Nanobody design against a CapR homology domain-containing protein

Target, a CapR homology domain-containing protein or one domain of it: MGRKKTHEEFIQEVESLVKDEYSILGNYQGTTTKIKMKHNVCSHEYIVMPSSFLQGNRCPKCSKKASQRIISNLFKK

Starting nanobody (VHH), 117 residues: EVQLVESGGGLVQPGGSLRLSCVGSGRASYNYRRGWYRQAPGQEPEFLARIYISGETEYADSVKGRFTISRDLAKSTVYLQMDYLKPEDTAVYYCNAWTLVYANSAWGQGTQVTVSS

The site on the target comprises a helical face (His7, Glu8, Ile11, Gln12, Val14, Glu15, Ser16), a loop (Lys19, Asp20), a short strand (Tyr22, Ser23, Ile24) and the loop beyond it (Leu25, Gly26). All structures and changes in binding here come from computation, not measurement. Numbering runs sequentially along each chain and follows no antibody scheme. Every mutation is in the binder and is made on the current lead, initially the starting nanobody, which has no reliably modelled position on the target.

1. R33N replaces a long, positive arginine in CDR1 with a short, neutral amide. The old residue has no contacts that can be assigned. Owing to R33N, the complex is predicted to weaken. The variant's placement is also uncertain, so contacts offer no explanation, and Arg33 stays.

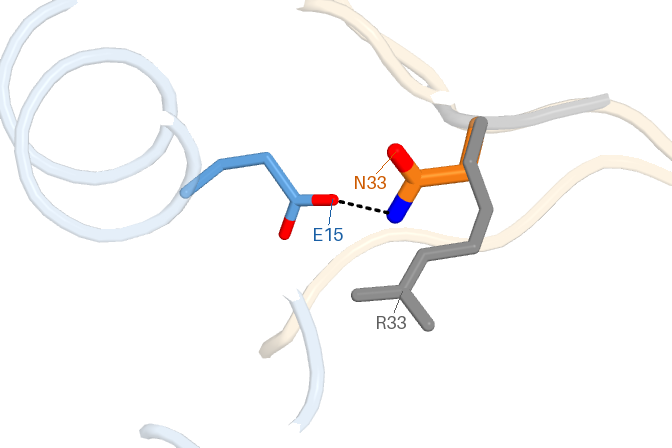
R33N near target Glu15, with the old binder laid onto the new pose; in close-ups the old side chain is gray, the new one orange and the target's residues blue. The close-ups each come from a single predicted structure, whose polar contacts are dashed; the text follows the consensus of the predictions, so the two can differ.

2. Y52L swaps a CDR2 tyrosine, whose partners are likewise undefined, for leucine. The binder with Y52L should bind the target less avidly than the current lead, by prediction. Leucine keeps hydrophobic character but lacks the ring and hydroxyl. With neither binder securely placed, there is no telling which loss matters.

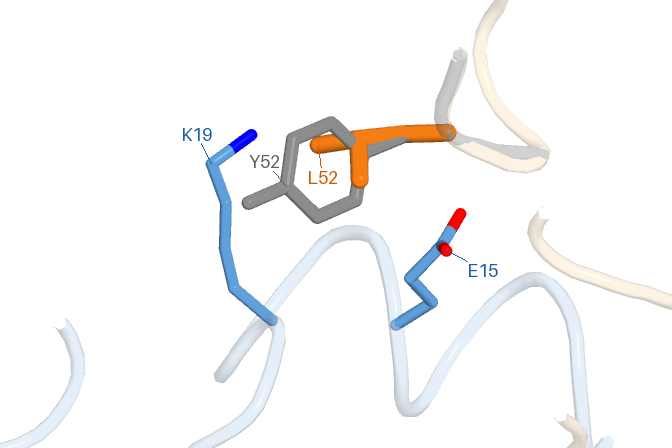
Y52L with target Glu15 and Lys19, the old binder laid onto the new pose.

3. A103V adds two methyl groups to a CDR3 alanine with no established contacts. The short version for A103V: likely worse binding in the model. The complex remains poorly defined and gives no structural reason. The starting sequence is still the current lead.

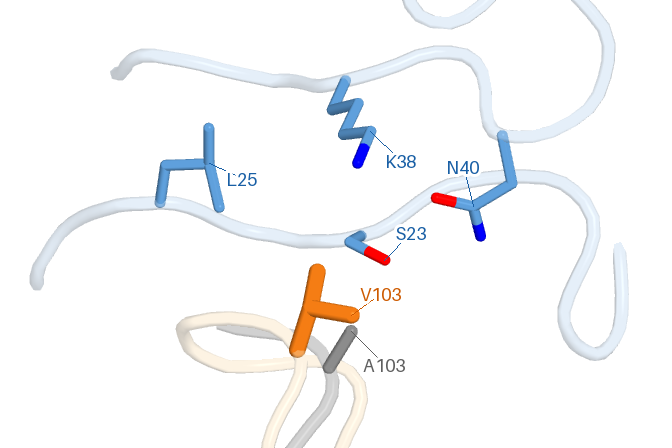
A103V with target Ser23, Leu25, Lys38 and Asn40.

4. Y30N exchanges a large CDR1 aromatic, again without known partners, for a small polar residue. For the Y30N variant, we'd expect binding to be stronger than the current lead's. The nanobody now takes a defined position, yet Asn30 makes no consistent contact with the target. The benefit is presumably indirect: removing the ring may relieve an obstruction or let CDR1 adopt a more suitable shape. Y30N is carried forward.

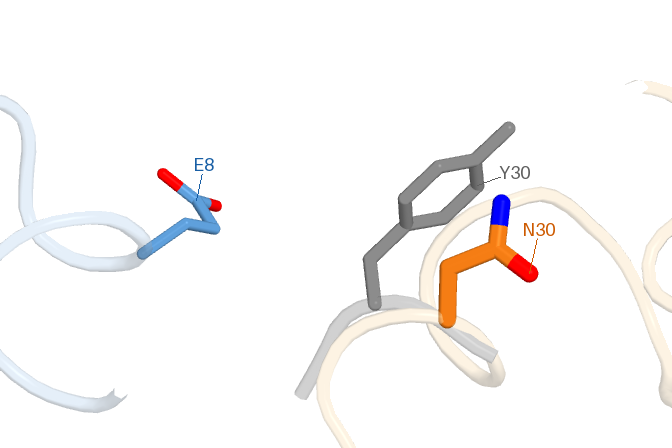
Y30N with target Glu8.

5. S54T adds a methyl group to Ser54 in CDR2, whose backbone hydrogen-bonds to target Glu15. Owing to S54T, the modelled complex weakens. The binder's position becomes uncertain again. Threonine branches at its beta carbon, right beside the main chain, and may disfavor the loop shape that presents this backbone to the helix. Ser54 is kept.

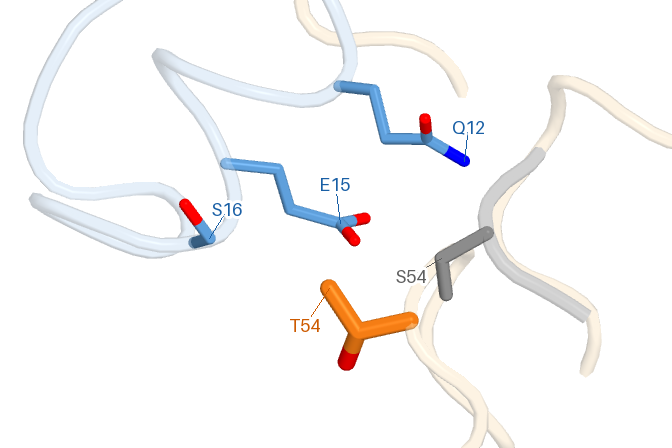
S54T with target Gln12, Glu15 and Ser16.

6. R33N is now made in the Asn30 background, where Arg33 only grazes target Glu15 and Asp20. The binder with R33N is predicted to bind far less avidly than the current lead. No dependable arrangement of the two chains remains. Both target residues are acidic, so the arginine may supply an electrostatic attraction that its light contact understates and that asparagine cannot provide.

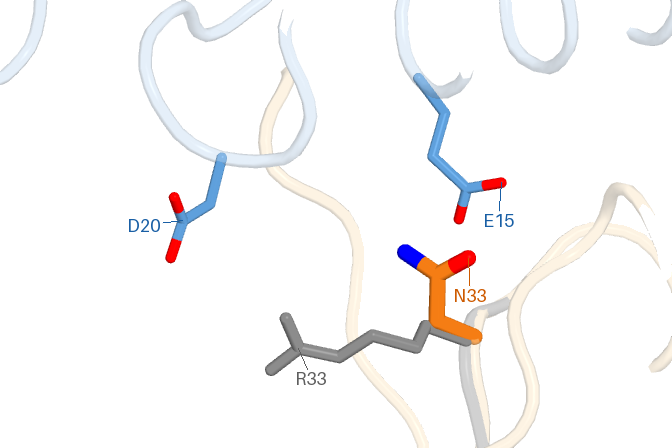
R33N with target Glu15 and Asp20, the variant laid onto the earlier design's pose.

7. Y52H and A103P are made together. Tyr52 in CDR2 rests against target Glu15 and Lys19, while Ala103 in CDR3 just brushes target Ser23. The short version for this pair: likely much worse binding, as computed. The model can no longer place the binder with assurance. Histidine offers a smaller, more polar ring, and proline restricts the backbone, so either could be responsible. Neither is kept.

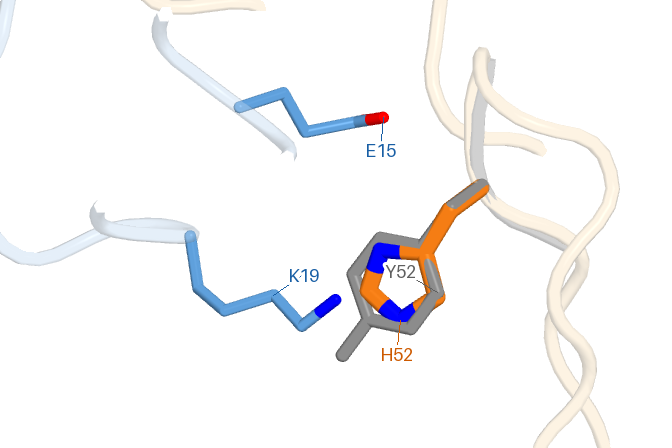
Y52H with target Glu15 and Lys19, the variant laid onto the earlier design's pose.

8. Y52A, made alone, trims the side chain lying against target Glu15 and Lys19 to a methyl group. For the Y52A variant, we'd expect binding to be much weaker than the current lead's. The defined binding geometry is lost. Glutamate and lysine have nonpolar stems beneath their charged tips, and a broad ring can plausibly cover both. That reading also fits the poorer prediction for leucine in variant 2.

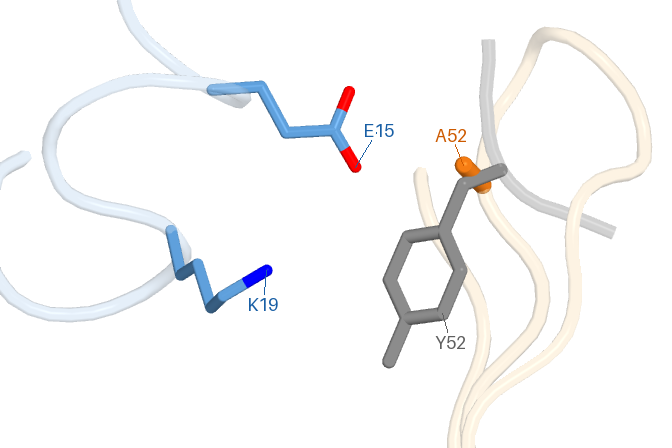
Y52A with target Glu15 and Lys19.

9. E56M replaces CDR2's Glu56, which forms a salt bridge with target Lys19, with an uncharged side chain of similar length. Owing to E56M, the complex is expected to weaken. The variant's orientation on the target is unresolved. Methionine has the reach but cannot pair with the lysine's positive tip, which suggests that charge is what this position contributes. Glu56 stays.

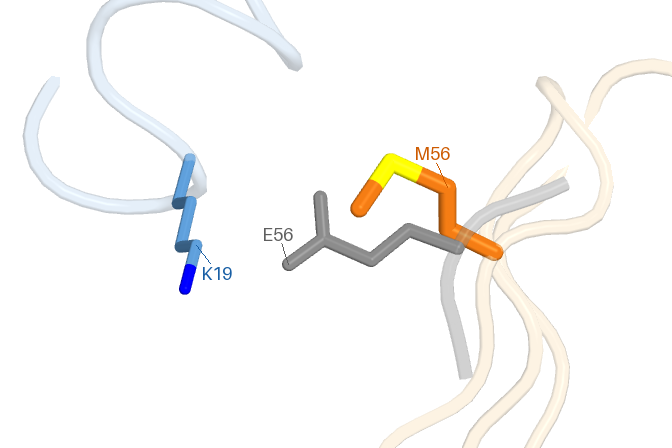
E56M with target Lys19.

10. S54N and W98Y are made together. Ser54 in CDR2 has its backbone hydrogen bond to target Glu15, and Trp98 in CDR3 lies against target Asp20. The binder with both mutations should, by prediction, bind far more avidly than the current lead. Asn54 hydrogen-bonds to target Ser16, and Tyr98 maintains the contact with Asp20. Nearby, binder Leu100 gains contact with target Asp20 and loses it with Ile11. Asparagine offers a longer polar reach without threonine's beta branch, and the smaller ring at 98 may let CDR3 settle differently. The credit cannot be divided between them, and both are carried forward.

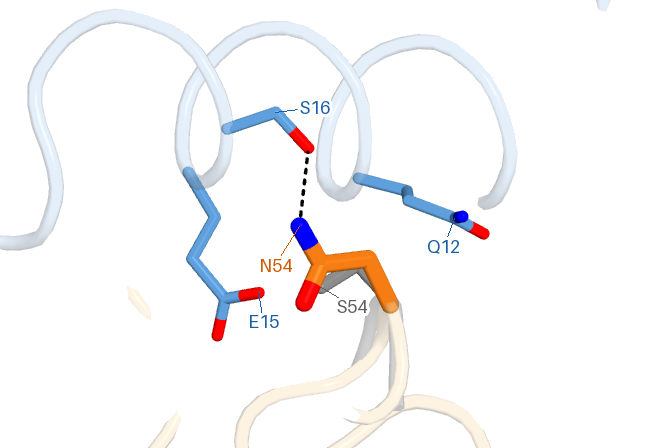
S54N with target Gln12, Glu15 and Ser16.

11. V101P puts proline in place of CDR3's Val101, which leans on target Ile11. The short version for V101P: likely much worse binding in the model. The binder no longer has a trustworthy placement. Proline alters the hydrophobic contact, removes a backbone NH and constrains the chain. Both neighbors, binder Leu100 and Tyr102, make main-chain hydrogen bonds with target Ile24, so distortion here could plausibly disturb the whole segment.

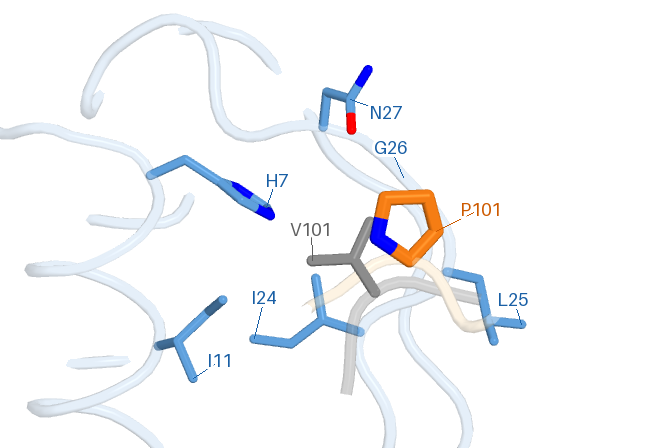
V101P with target His7, Ile11, Ile24, Leu25, Gly26 and Asn27.

12. L100F enlarges Leu100 in CDR3, which nestles among target Val14, Glu15, Asp20 and Ile24 and shares a backbone-to-backbone hydrogen bond with Ile24. For the L100F variant, we'd expect binding to be far weaker than the current lead's. The model does not settle on a clear complex. The space between helix and strand is probably too tight for a rigid ring, which could push the backbone away from its partner. Leu100 remains in the current lead.

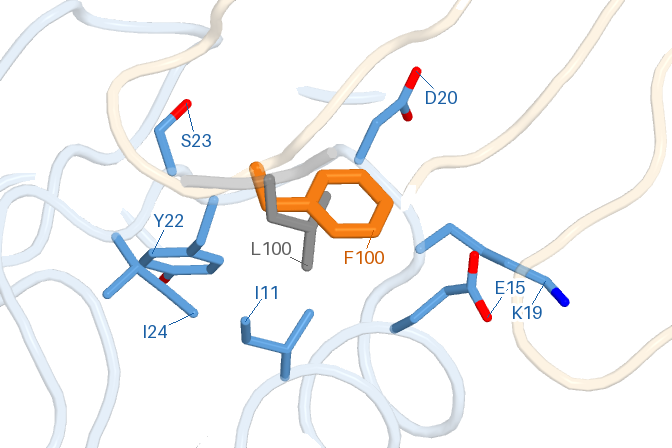
L100F with target Ile11, Glu15, Lys19, Asp20, Tyr22, Ser23 and Ile24.

13. I53N makes a hydrophobic CDR2 position polar. Ile53 sits against target Gln12 and Glu15, and its backbone hydrogen-bonds to Glu15. Owing to I53N, the predicted complex weakens greatly. Asn53 nevertheless retains those contacts and adds a backbone hydrogen bond to Gln12, so the contacts alone do not explain the loss. A likely cause is that the amide sheds water at a cost while covering the helix's nonpolar surface less well. Ile53 stays.

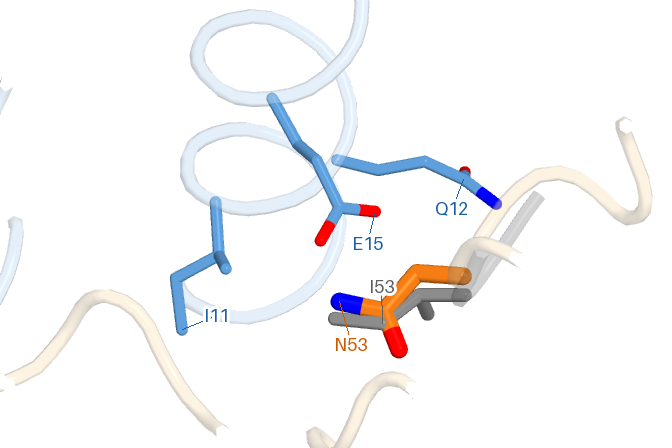
I53N with target Ile11, Gln12 and Glu15, the old binder laid onto the new pose.

14. Y52A is combined with T99R. Tyr52 still lies across target Glu15 and Lys19, whereas Thr99 in CDR3 has no persistent partner on the target. The binder with this pair is expected to bind much less avidly than the current lead. Its position cannot be established. Y52A alone caused a large predicted loss in variant 8 and may suffice here. Arg99 evidently does not rescue it, but its own effect is unknown.

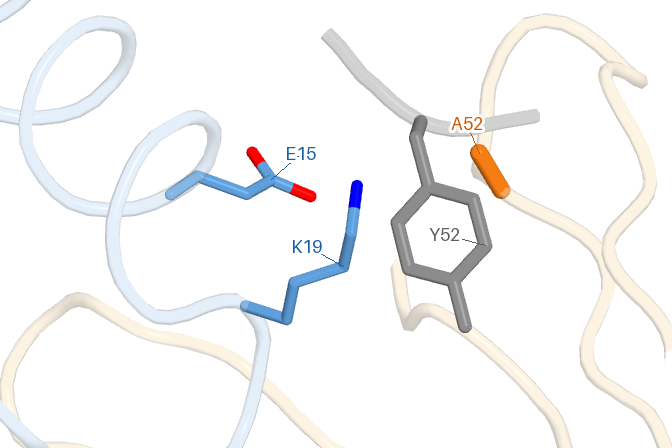
Y52A with target Glu15 and Lys19.

15. Y102K changes CDR3's Tyr102, which covers target Leu25 and Gly26 and makes a main-chain hydrogen bond with Ile24. The short version for Y102K: likely worse binding, as modelled. Lys102 preserves the hydrogen bond and the Leu25 contact but no longer touches Gly26. Glycine leaves the target's backbone exposed, and a flat ring probably fits over it better than a flexible, charged chain. Tyr102 is retained.

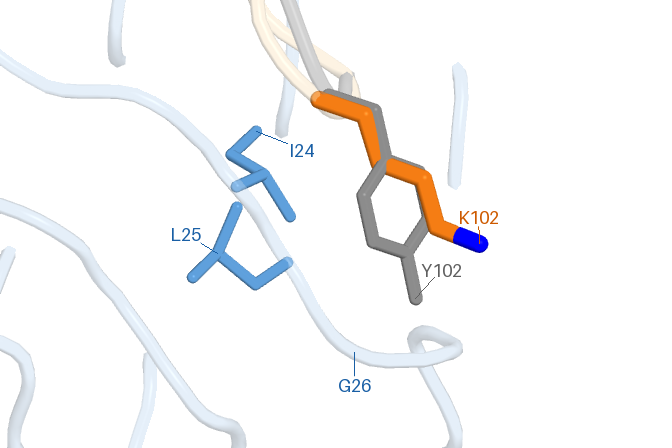
Y102K with target Ile24, Leu25 and Gly26.

16. L100I moves the side-chain branch without changing the residue's size. Leu100 contacts target Val14, Glu15, Asp20 and Ile24, with its backbone bonded to Ile24. For the L100I variant, we'd expect binding to be stronger than the current lead's. Ile100 keeps all of these interactions and also reaches target Ile11, while binder Val101 gains contact with target Ile24. Isoleucine seems to fill the hydrophobic space better without phenylalanine's bulk, and its preference for an extended backbone may help it align with the target strand. L100I is carried forward.

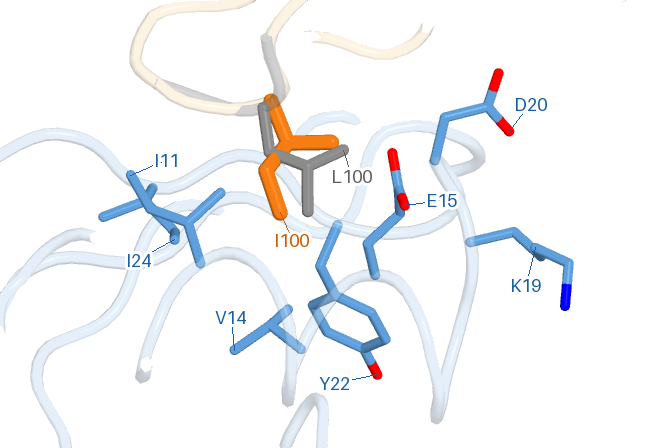
L100I with target Ile11, Val14, Glu15, Lys19, Asp20, Tyr22 and Ile24.

17. Y98F removes the hydroxyl from Tyr98, the CDR3 residue resting on target Asp20. With Y98F, the complex is predicted to hold about as well as before. Phe98 makes the same contact, suggesting that the ring does the work and the hydroxyl adds little. With no clear gain, the current lead keeps Tyr98.

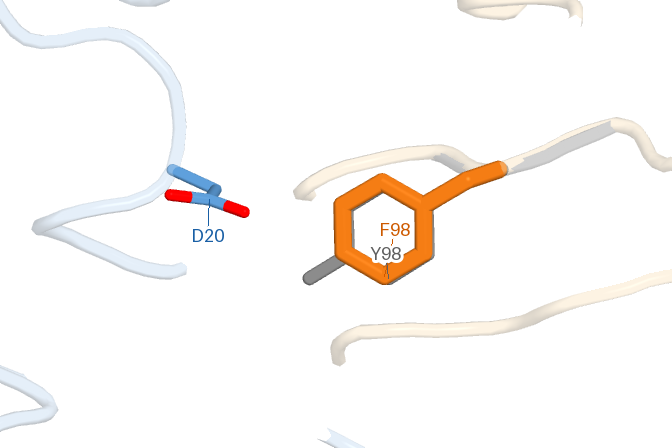
Y98F with target Asp20, the old binder laid onto the new pose.

18. R33N is made on the current lead, in which Arg33 now forms a salt bridge with target Asp20. The binder with R33N should bind far less avidly, according to the prediction. Its placement becomes unreliable. Asparagine has neither the charge nor the length to replace that bridge. The mutation is unfavorable in all three backgrounds, consistent with a need for a long, positive side chain here.

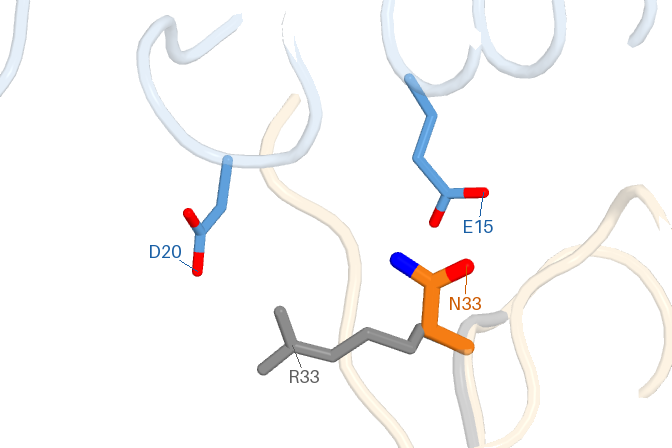
R33N with target Glu15 and Asp20, the variant laid onto the earlier design's pose.

19. I53L substitutes an isomer for Ile53, which contacts target Gln12 and Glu15 and hydrogen-bonds to Glu15 through its backbone. The short version for I53L: likely no real change in predicted binding. Leu53 retains these interactions and adds contact with target Ile11, while binder Asn54 loses its hydrogen bond to target Ser16. The gain and loss may cancel. Taken with I53N, this suggests that hydrophobic character matters more here than exact shape. Ile53 is kept.

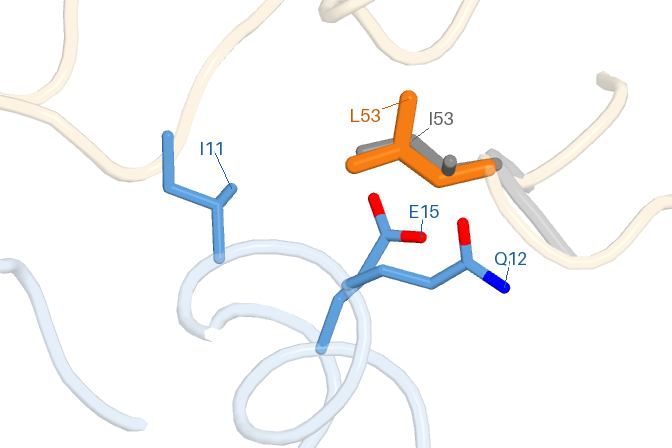
I53L with target Ile11, Gln12 and Glu15.

The best design overall is variant 16, carrying Y30N, S54N, W98Y and L100I. It has a confidently modelled interface and is predicted to bind far better than the starting nanobody.

Its sequence: EVQLVESGGGLVQPGGSLRLSCVGSGRASNNYRRGWYRQAPGQEPEFLARIYINGETEYADSVKGRFTISRDLAKSTVYLQMDYLKPEDTAVYYCNAYTIVYANSAWGQGTQVTVSS

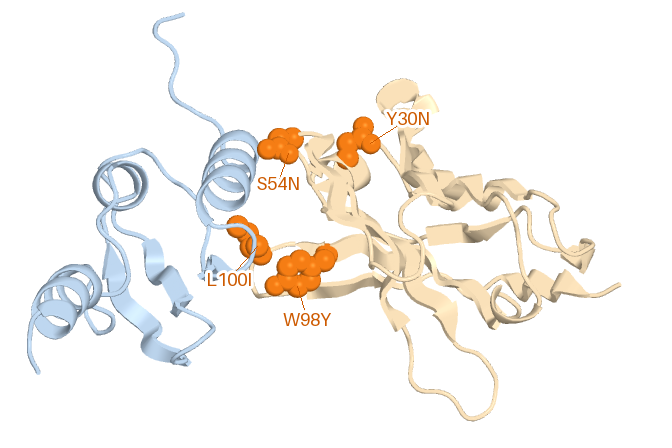
The whole final complex, with the target pale blue, the binder pale orange and the side chains that differ from the start shown as orange spheres.

Against this target, the predictions favor a CDR3 that runs alongside the strand, with the backbones of binder residues 100 and 102 both hydrogen-bonded to target Ile24. Position 100 does best with isoleucine, fitted among target Ile11, Val14, Glu15, Asp20 and Ile24. Binder Val101 extends the hydrophobic contact over Ile11 and Ile24. Binder Tyr102 covers target Leu25 and Gly26 and also hydrogen-bonds to the Gly26 backbone. At position 98, tyrosine and phenylalanine serve about equally against target Asp20.

Along the helix and the following loop, the predictions favor tyrosine at binder position 52, across target Glu15 and Lys19, and isoleucine or leucine at 53, against target Gln12 and Glu15. Complementary charges flank these contacts, with binder Arg33 paired to target Asp20 and binder Glu56 to target Lys19. Binder Asn54 reaches target Ser16, though its benefit is seen only together with W98Y. In CDR1, Asn31 touches target Glu8 but is untested, and asparagine is preferred to tyrosine at 30 despite making no lasting contact.

The predictions argue against removing the charge at binder position 33 or 56, giving up the tyrosine at 52 or 102, and placing threonine at 54. The other large predicted penalties come from a polar amide at 53, a bulky ring at 100 and proline at 101.